# A nanobody at the surface of a Wzt C-terminal domain

The surface this nanobody covers is a stretch of β-strands and their neighbouring loops, where acidic side chains and arginines lie among hydrophobic ones. It belongs to a Wzt C-terminal domain-containing protein from Actinomycetota. All structures and binding effects described here are computed predictions, not laboratory measurements.

Target sequence: MDGGRRYMAGDIVRAELVLEHAANLSRIFVAFSHERDPLTELYFEATHFPAEGNERTADGTRRSRVLLEAPVPPETVPGVYALDRVNVFSVGGKLSRLREGGLAGVSGASFEVVEEPAEPPTVAGLEFLA

Starting nanobody: EVQLVESGGGLVQAGDSLRLSCTASGRTDEIVAMAWFRQAPGKEREFVSVILLESGRTDYADSVRGRFSISADSAKNTVYLQMNSLKPEDTAVYYCAVRFKQVGRRVRRPSEYDHWGQGTQVTVSS

Predicted starting complex, target first:
């Protein structure tokens, strides 16, 4: 488990969620809020990978993997960003907002954004290619 | 593009209430926050209130906290500012503003907002 990850602007936040659901899913969004300023939010659209085939359990549910893979934007306020909510749209257009108790299985998920280092780059080598 | 139409301003007495509204039309599907700012003569535009449309979280400037209330009706793409216990110091042009896409930046600065309404005058006499 990669809890406590640290990123700077341009780094890729990568996370995987597992959703249990009855309705077919269309769009999934994941929001993280800054712990010292909750109105400062990072809101990502995630990609879901449906379960293989259309097979469902006896109660009509399935499990889907959802990949979050997105860059930290430039000028993101440094600090700890905690998982605040997961918004799940169904193919039929219904919105489920998973927050607080609905996220109990993943509570405490967070990452840190740090300031971009000021150290300038250097040239370590040059090679002409054929 | 996005169009913002404010309404509800006017002249009232100290202690009165007013309700401002701001309706967004056009490209509204990417709006993530709607806010009110105000500008009194000779002063800089200042933050009044914001609502994050998706989460419902709100914030208020200290000078209006407890007196003003922001709310939204997403079915109508409309945000409201209920202003109670108005004071002469609340006299200003009130502006609606919208922000697209969450980018991990603060919500109180005017430079963080992408589109602005024309403004509606609120005048509170003593």
């Amino acid at each position: 488990m990669d809890g406590g990850r640290r990123y700077m602007a341009g780094d890729i936040v990568r996370a995987e969620l597992v959703l249990e659901h009855a309705a077919n899913l269309s769009r999934i969004f994941v929001a993280f809020s800054h712990e010292r300023d909750p109105l400062t939010e990072l809101y990502f659209e995630a990609t879901h990978f449906p379960a293989e085939g259309n097979e469902r359990t006896a109660d009509g549910t399935r499990r889907s993997r959802v990949l979050l893979e997105a860059p930290v934007p430039p000028e993101t306020v440094p600090g700890v960003y905690a998982l605040d909510r997961v918004n799940v749209f169904s193919v039929g257009g219904k919105l489920s907002r998973l927050r607080e108790g609905g996220l109990a299985g993943v509570s405490g998920a967070s990452f840190e954004v740090v300031e971009e280092p000021a150290e300038p780059p250097t040239v370590a080598g040059l090679e002409f290619l054929a | 593009e996005v169009q913002l139409v404010e309404s509800g301003g006017g002249l009232v007495q100290a202690g009165d209430s007013l309700r401002l509204s701001c309706t967004a039309s056009g490209r509204t599907d990417e709006i993530v926050a709607m806010a009110w700012f105000r500008q009194a003569p000779g002063k800089e535009r200042e933050f009044v209130s914001v609502i994050l449309l998706e989460s419902g979280r709100t914030d208020y400037a200290d000078s209006v906290r407890g007196r003003f209330s922001i709310s939204a009706d997403s079915a109508k793409n409309t945000v409201y500012l209920q202003m109670n216990s108005l004071k002469p110091e609340d006299t200003a042009v009130y502006y609606c503003a919208v922000r697209f896409k969450q980018v991990g930046r603060r919500v109180r600065r005017p430079s963080e907002y992408d589109h602005w309404g024309q403004g509606t005058q609120v005048t509170v006499s003593s």

Numbering runs sequentially along each chain, without an antibody scheme. Each step mutates the baseline, meaning the best design so far.

## CDR3 and CDR2 against the target

Step 1. In the binder's CDR3, V107 rests against target L39. Is V107→I likely to be harmful to binding?

Prediction: Yes, likely harmful. The variant has no reliable bound pose, so its contacts are unknown. Isoleucine adds just one carbon, which suggests a snug fit here.

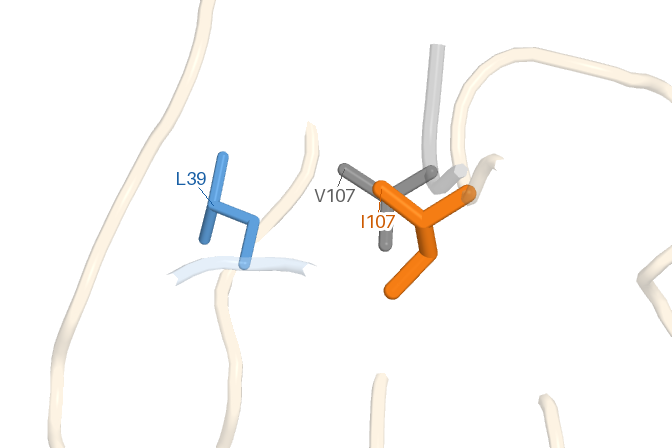
V107→I beside target L39, with the old side chain gray, the new one orange and target residues blue. The close-ups each come from a single predicted structure, whose polar contacts are dashed; the text counts only contacts that most of the models share.

Step 2. Binder G104 makes backbone-to-backbone hydrogen bonds with target E41 and V77, and binder R106 leans on that same valine. Does G104→R with R106→I weaken or strengthen binding?

Prediction: Weakens. The nanobody cannot be placed with confidence. Either mutation could disturb the contacts around target V77, and this step cannot separate them.

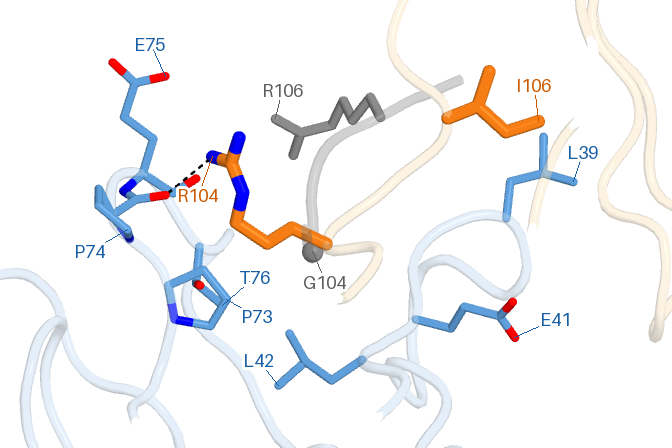
G104→R and R106→I, with target L39, E41, L42 and P73 through T76.

Step 3. G104→L alone puts a hydrophobic side chain on that hydrogen-bonded glycine. Does this variant represent an improvement in binding?

Prediction: No, a regression. No dependable pose emerges. Glycine lets backbones approach closely and adopts angles other residues resist, and leucine may take away either freedom.

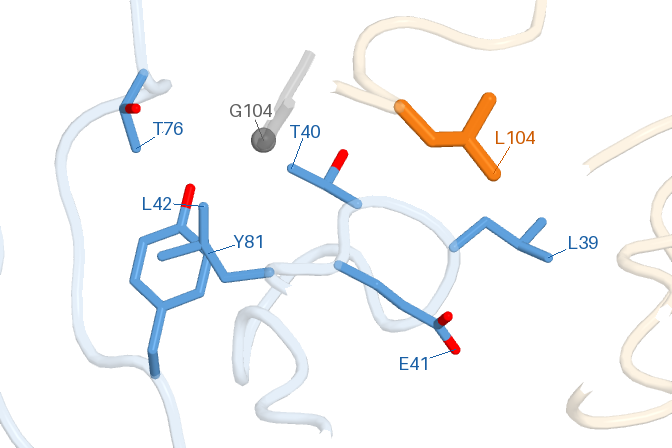
G104→L laid onto the baseline's pose, near target L39 through L42, T76 and Y81.

Step 4. In CDR2, S55 has a backbone hydrogen bond with target R99. How is binding affected by S55→K?

Prediction: Negatively. The modelled complex is too uncertain to read contacts from. Lysine may simply be too large for the space serine occupies.

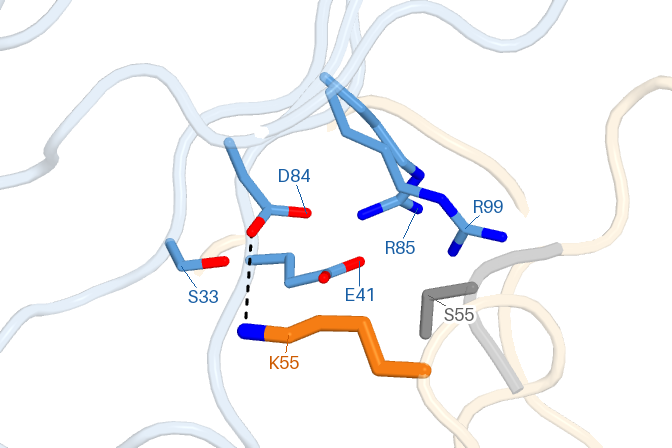
S55→K among target S33, E41, D84, R85 and R99.

Step 5. Back in CDR3, G104→S adds a small polar side chain where the binder's backbone pairs with target E41 and V77. Is it likely to harm binding?

Prediction: Yes, likely harmful. The pose is again unresolved. Since serine and leucine both lose, the trouble may be having a side chain at all.

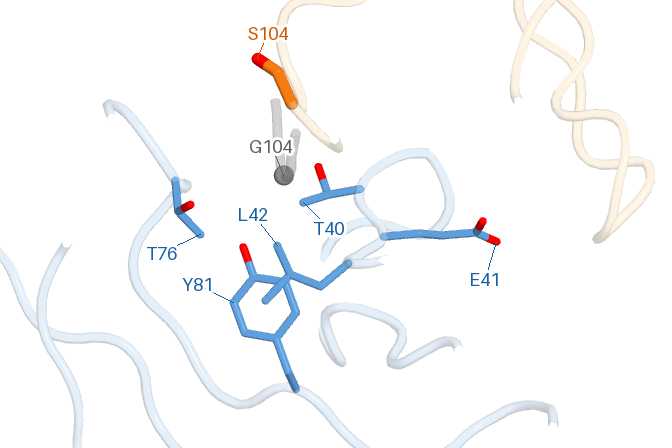
G104→S with target T40, E41, L42, T76 and Y81.

Step 6. Binder D59, in CDR2, lies against target L39. Does D59→P weaken or strengthen binding?

Prediction: Weakens. There is no trustworthy structure to explain why. Proline restricts the backbone and removes its amide hydrogen, which could distort this part of the nanobody.

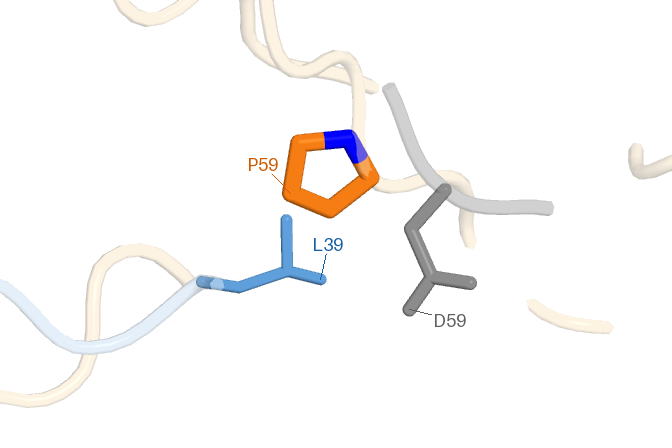
D59→P next to target L39.

Step 7. V107→R replaces the binder's valine on target L39 with a long, charged residue. Does this variant improve binding?

Prediction: No, a regression. It finds no convincing placement. Arginine and isoleucine differ chemically but both outsize valine, so a compact residue probably suits this spot.

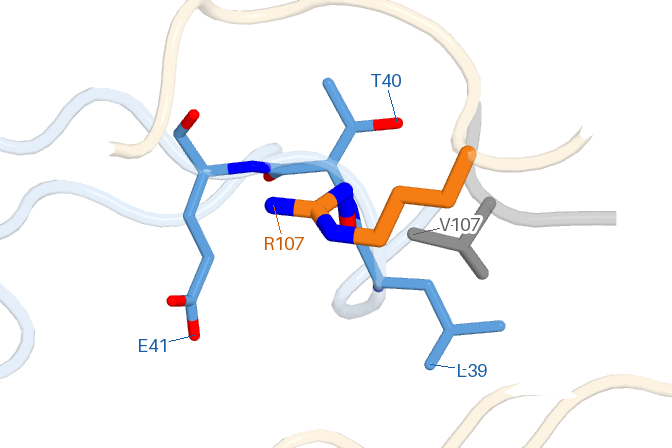
V107→R with target L39, T40 and E41.

Step 8. G104→R now comes by itself, at the glycine bonded to target E41 and V77, with binder R106 intact. How is binding affected?

Prediction: Negatively. The pose remains uncertain. This mutation alone is enough to cause a loss, plausibly by disrupting the backbone pairing, while the separate effect of R106→I stays unknown. The starting nanobody is still the baseline.

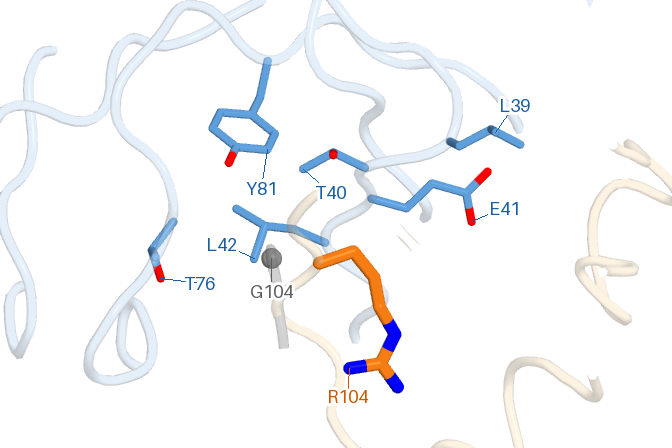
G104→R near target L39 through L42, T76 and Y81.

## Salt bridges and their neighbours

Step 9. Binder R57, in CDR2, forms a salt bridge with target D84 and sits near the like charge of target R85. Is R57→K likely to be harmful to binding?

Prediction: No, likely beneficial. K57 keeps the D84 bridge and remains near R85. It adds a salt bridge to target E41, a hydrogen bond to the backbone of P38 and contact with L39. Lysine's smaller charged tip seems to fit better between the two acids. This variant becomes the baseline.

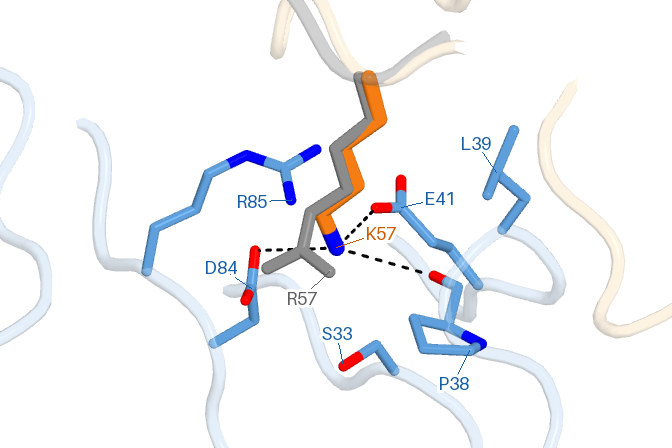
R57→K among target S33, P38, L39, E41, D84 and R85.

Step 10. Binder D59 touches target L39, while binder G104 pairs with the backbone of target E41 and V77. Does D59→S with G104→M weaken or strengthen binding?

Prediction: Weakens, by a lot. No reliable complex is modelled. The other glycine replacements make methionine the natural suspect, but neither mutation is tested alone.

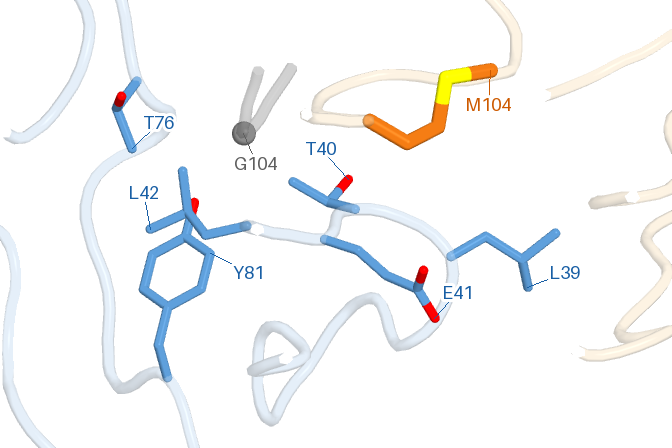
G104→M laid onto the baseline's pose, with target L39 through L42, T76 and Y81.

Step 11. In CDR3, R105 lies along target E75 and forms a salt bridge with it. Does the R105→S variant represent an improvement in binding?

Prediction: No, a regression. Its position on the target is unclear. Short, neutral serine cannot make that salt bridge, which is a likely cause.

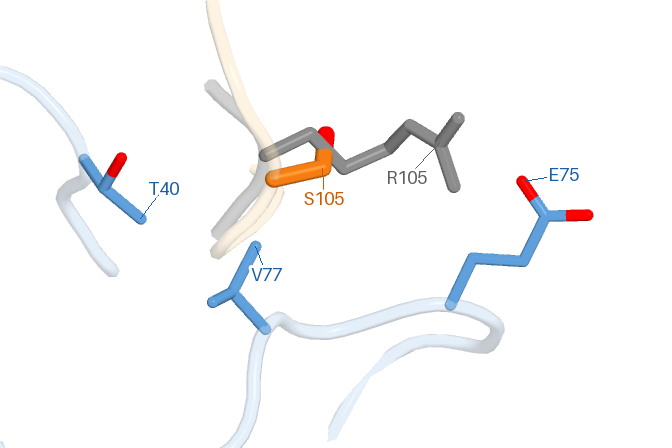
R105→S with target T40, E75 and V77.

## CDR1

Step 12. Binder I31 has no consistent contact with the target. How is binding affected by I31→N?

Prediction: Positively, and by a wide margin. N31 hydrogen-bonds to target E41 and settles against Y43. Elsewhere, binder K57 gains a hydrogen bond to target S33, and binder Q102 gains a backbone-to-backbone bond with target Y43. An amide can engage this polar surface as isoleucine cannot, and may help seat the neighbouring loops. N31 joins K57 in the baseline.

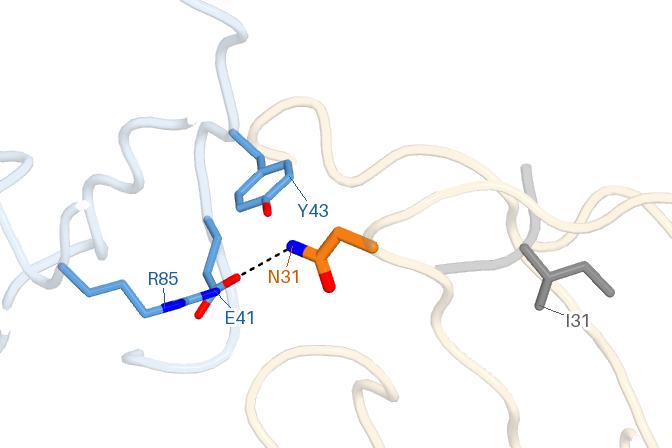
I31→N with target E41, Y43 and R85, the old binder laid onto the new pose.

## CDR2 and the target's arginines

Step 13. In this baseline, binder S55 only grazes target E41 and R85. Is S55→Y likely to be harmful to binding?

Prediction: Yes, likely very harmful. Y55 presses against target R85, R97 and R99, but binder E54 loses its backbone hydrogen bond with R97. Binder R105 trades its salt bridge with target E75 for a hydrogen bond to the backbone of P74, and binder E112 comes near the like-charged E75. The ring appears to gain its contacts by shifting the wider interface.

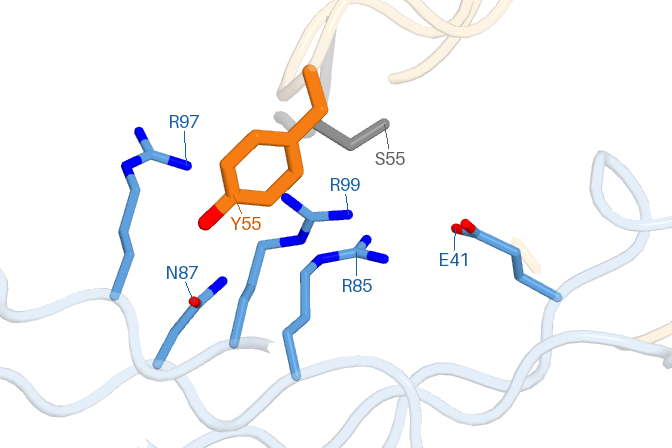
S55→Y among target E41, R85, N87, R97 and R99.

Step 14. Binder E54 lies against target R85 and R97, forms salt bridges with both, hydrogen-bonds to N87 and has a backbone hydrogen bond with R97. Binder R109, in CDR3, makes no lasting target contact. Does E54→D with R109→K weaken or strengthen binding?

Prediction: Strengthens. D54 keeps those salt bridges and hydrogen bonds with less packing, K109 likewise makes no lasting contact, and binder K57 loses its bond to target S33. These contacts do not explain the gain, and neither mutation can be credited alone. Both enter the baseline.

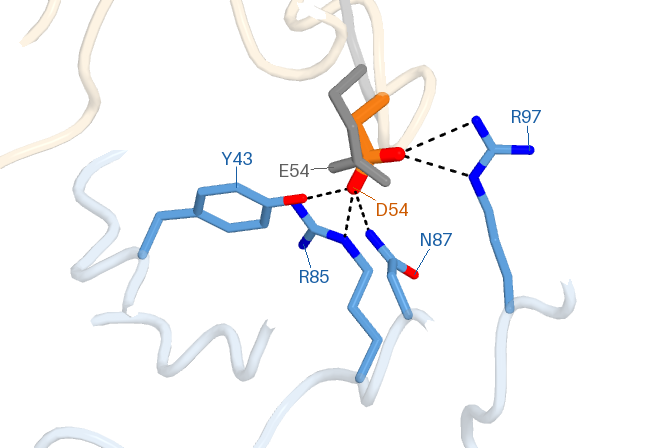
E54→D with target Y43, R85, N87 and R97.

Step 15. Binder S55 now lightly brushes target E41, R85 and R99. Does the S55→R variant improve binding?

Prediction: No, a large regression. R55 forms a salt bridge with target D84 and contacts R85 and R99, with its charge close to that of R99. Binder K57 loses its own bridge to D84, so the longer side chain seems to compete with an existing interaction.

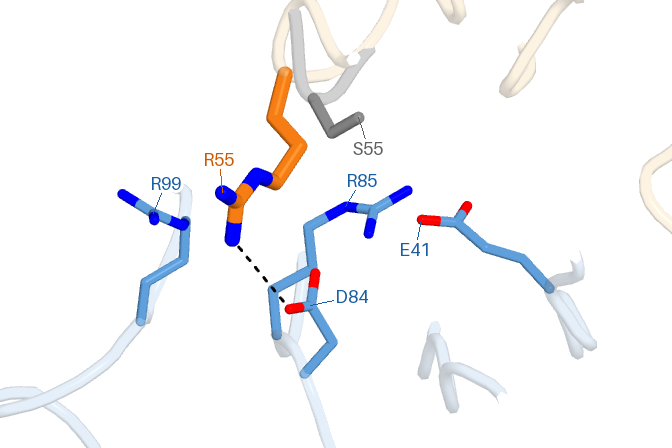
S55→R with target E41, D84, R85 and R99.

Step 16. S55→N puts a modestly larger, neutral residue at the same position, on the fringe of target E41, R85 and R99. How is binding affected?

Prediction: Negatively, and strongly so. N55 hydrogen-bonds to target E41 and rests on R85, while binder K57 loses its bond to the backbone of target P38. Lysine, tyrosine, arginine and asparagine all lose here, which points to size as the shared problem.

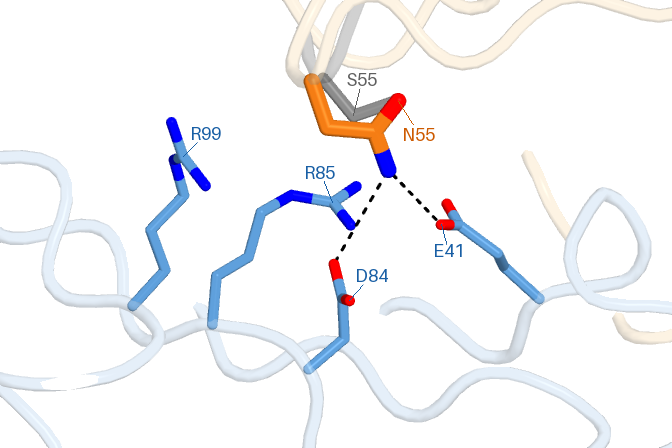
S55→N with target E41, D84, R85 and R99.

## The whole interface

The best design comes from step 14 and carries I31→N, E54→D, R57→K and R109→K. It is predicted to bind far better than the starting nanobody, with a confidently modelled interface.

Final nanobody: EVQLVESGGGLVQAGDSLRLSCTASGRTDENVAMAWFRQAPGKEREFVSVILLDSGKTDYADSVRGRFSISADSAKNTVYLQMNSLKPEDTAVYYCAVRFKQVGRRVRKPSEYDHWGQGTQVTVSS

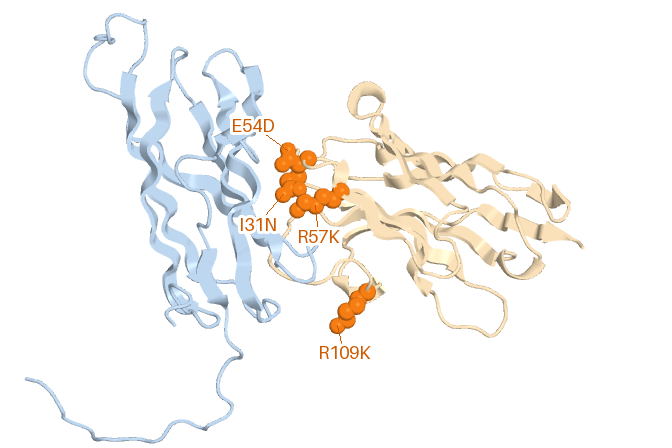
The final complex, with the target pale blue, the binder pale orange and side chains that differ from the start as orange spheres.

In CDR3, the predictions favor close backbone pairing: binder Q102 with target Y43, V103 with E41, and G104 with E41 and V77. Glycine beats every replacement tried at 104. Beside it, they favor a positive R105 for target E75 and a compact, hydrophobic V107 on target L39. Binder L52 and D59 also contact that leucine, and binder R106 covers target V77.

In CDR2, they favor well-placed charges: an acid at 54 facing target R85 and R97, and a lysine at 57 reaching both target E41 and D84. In CDR1, they prefer asparagine to isoleucine at 31. In the final model it rests on target Y43, though its bond to E41 is no longer seen, and binder E30 touches target F89.

The predictions argue against a side chain at binder position 104, proline at 59, and residues larger than valine at 107 or serine at 55. Position 55 offers the broadest lesson: a mutation can add contacts of its own and still lower predicted binding, so check what its neighbours give up.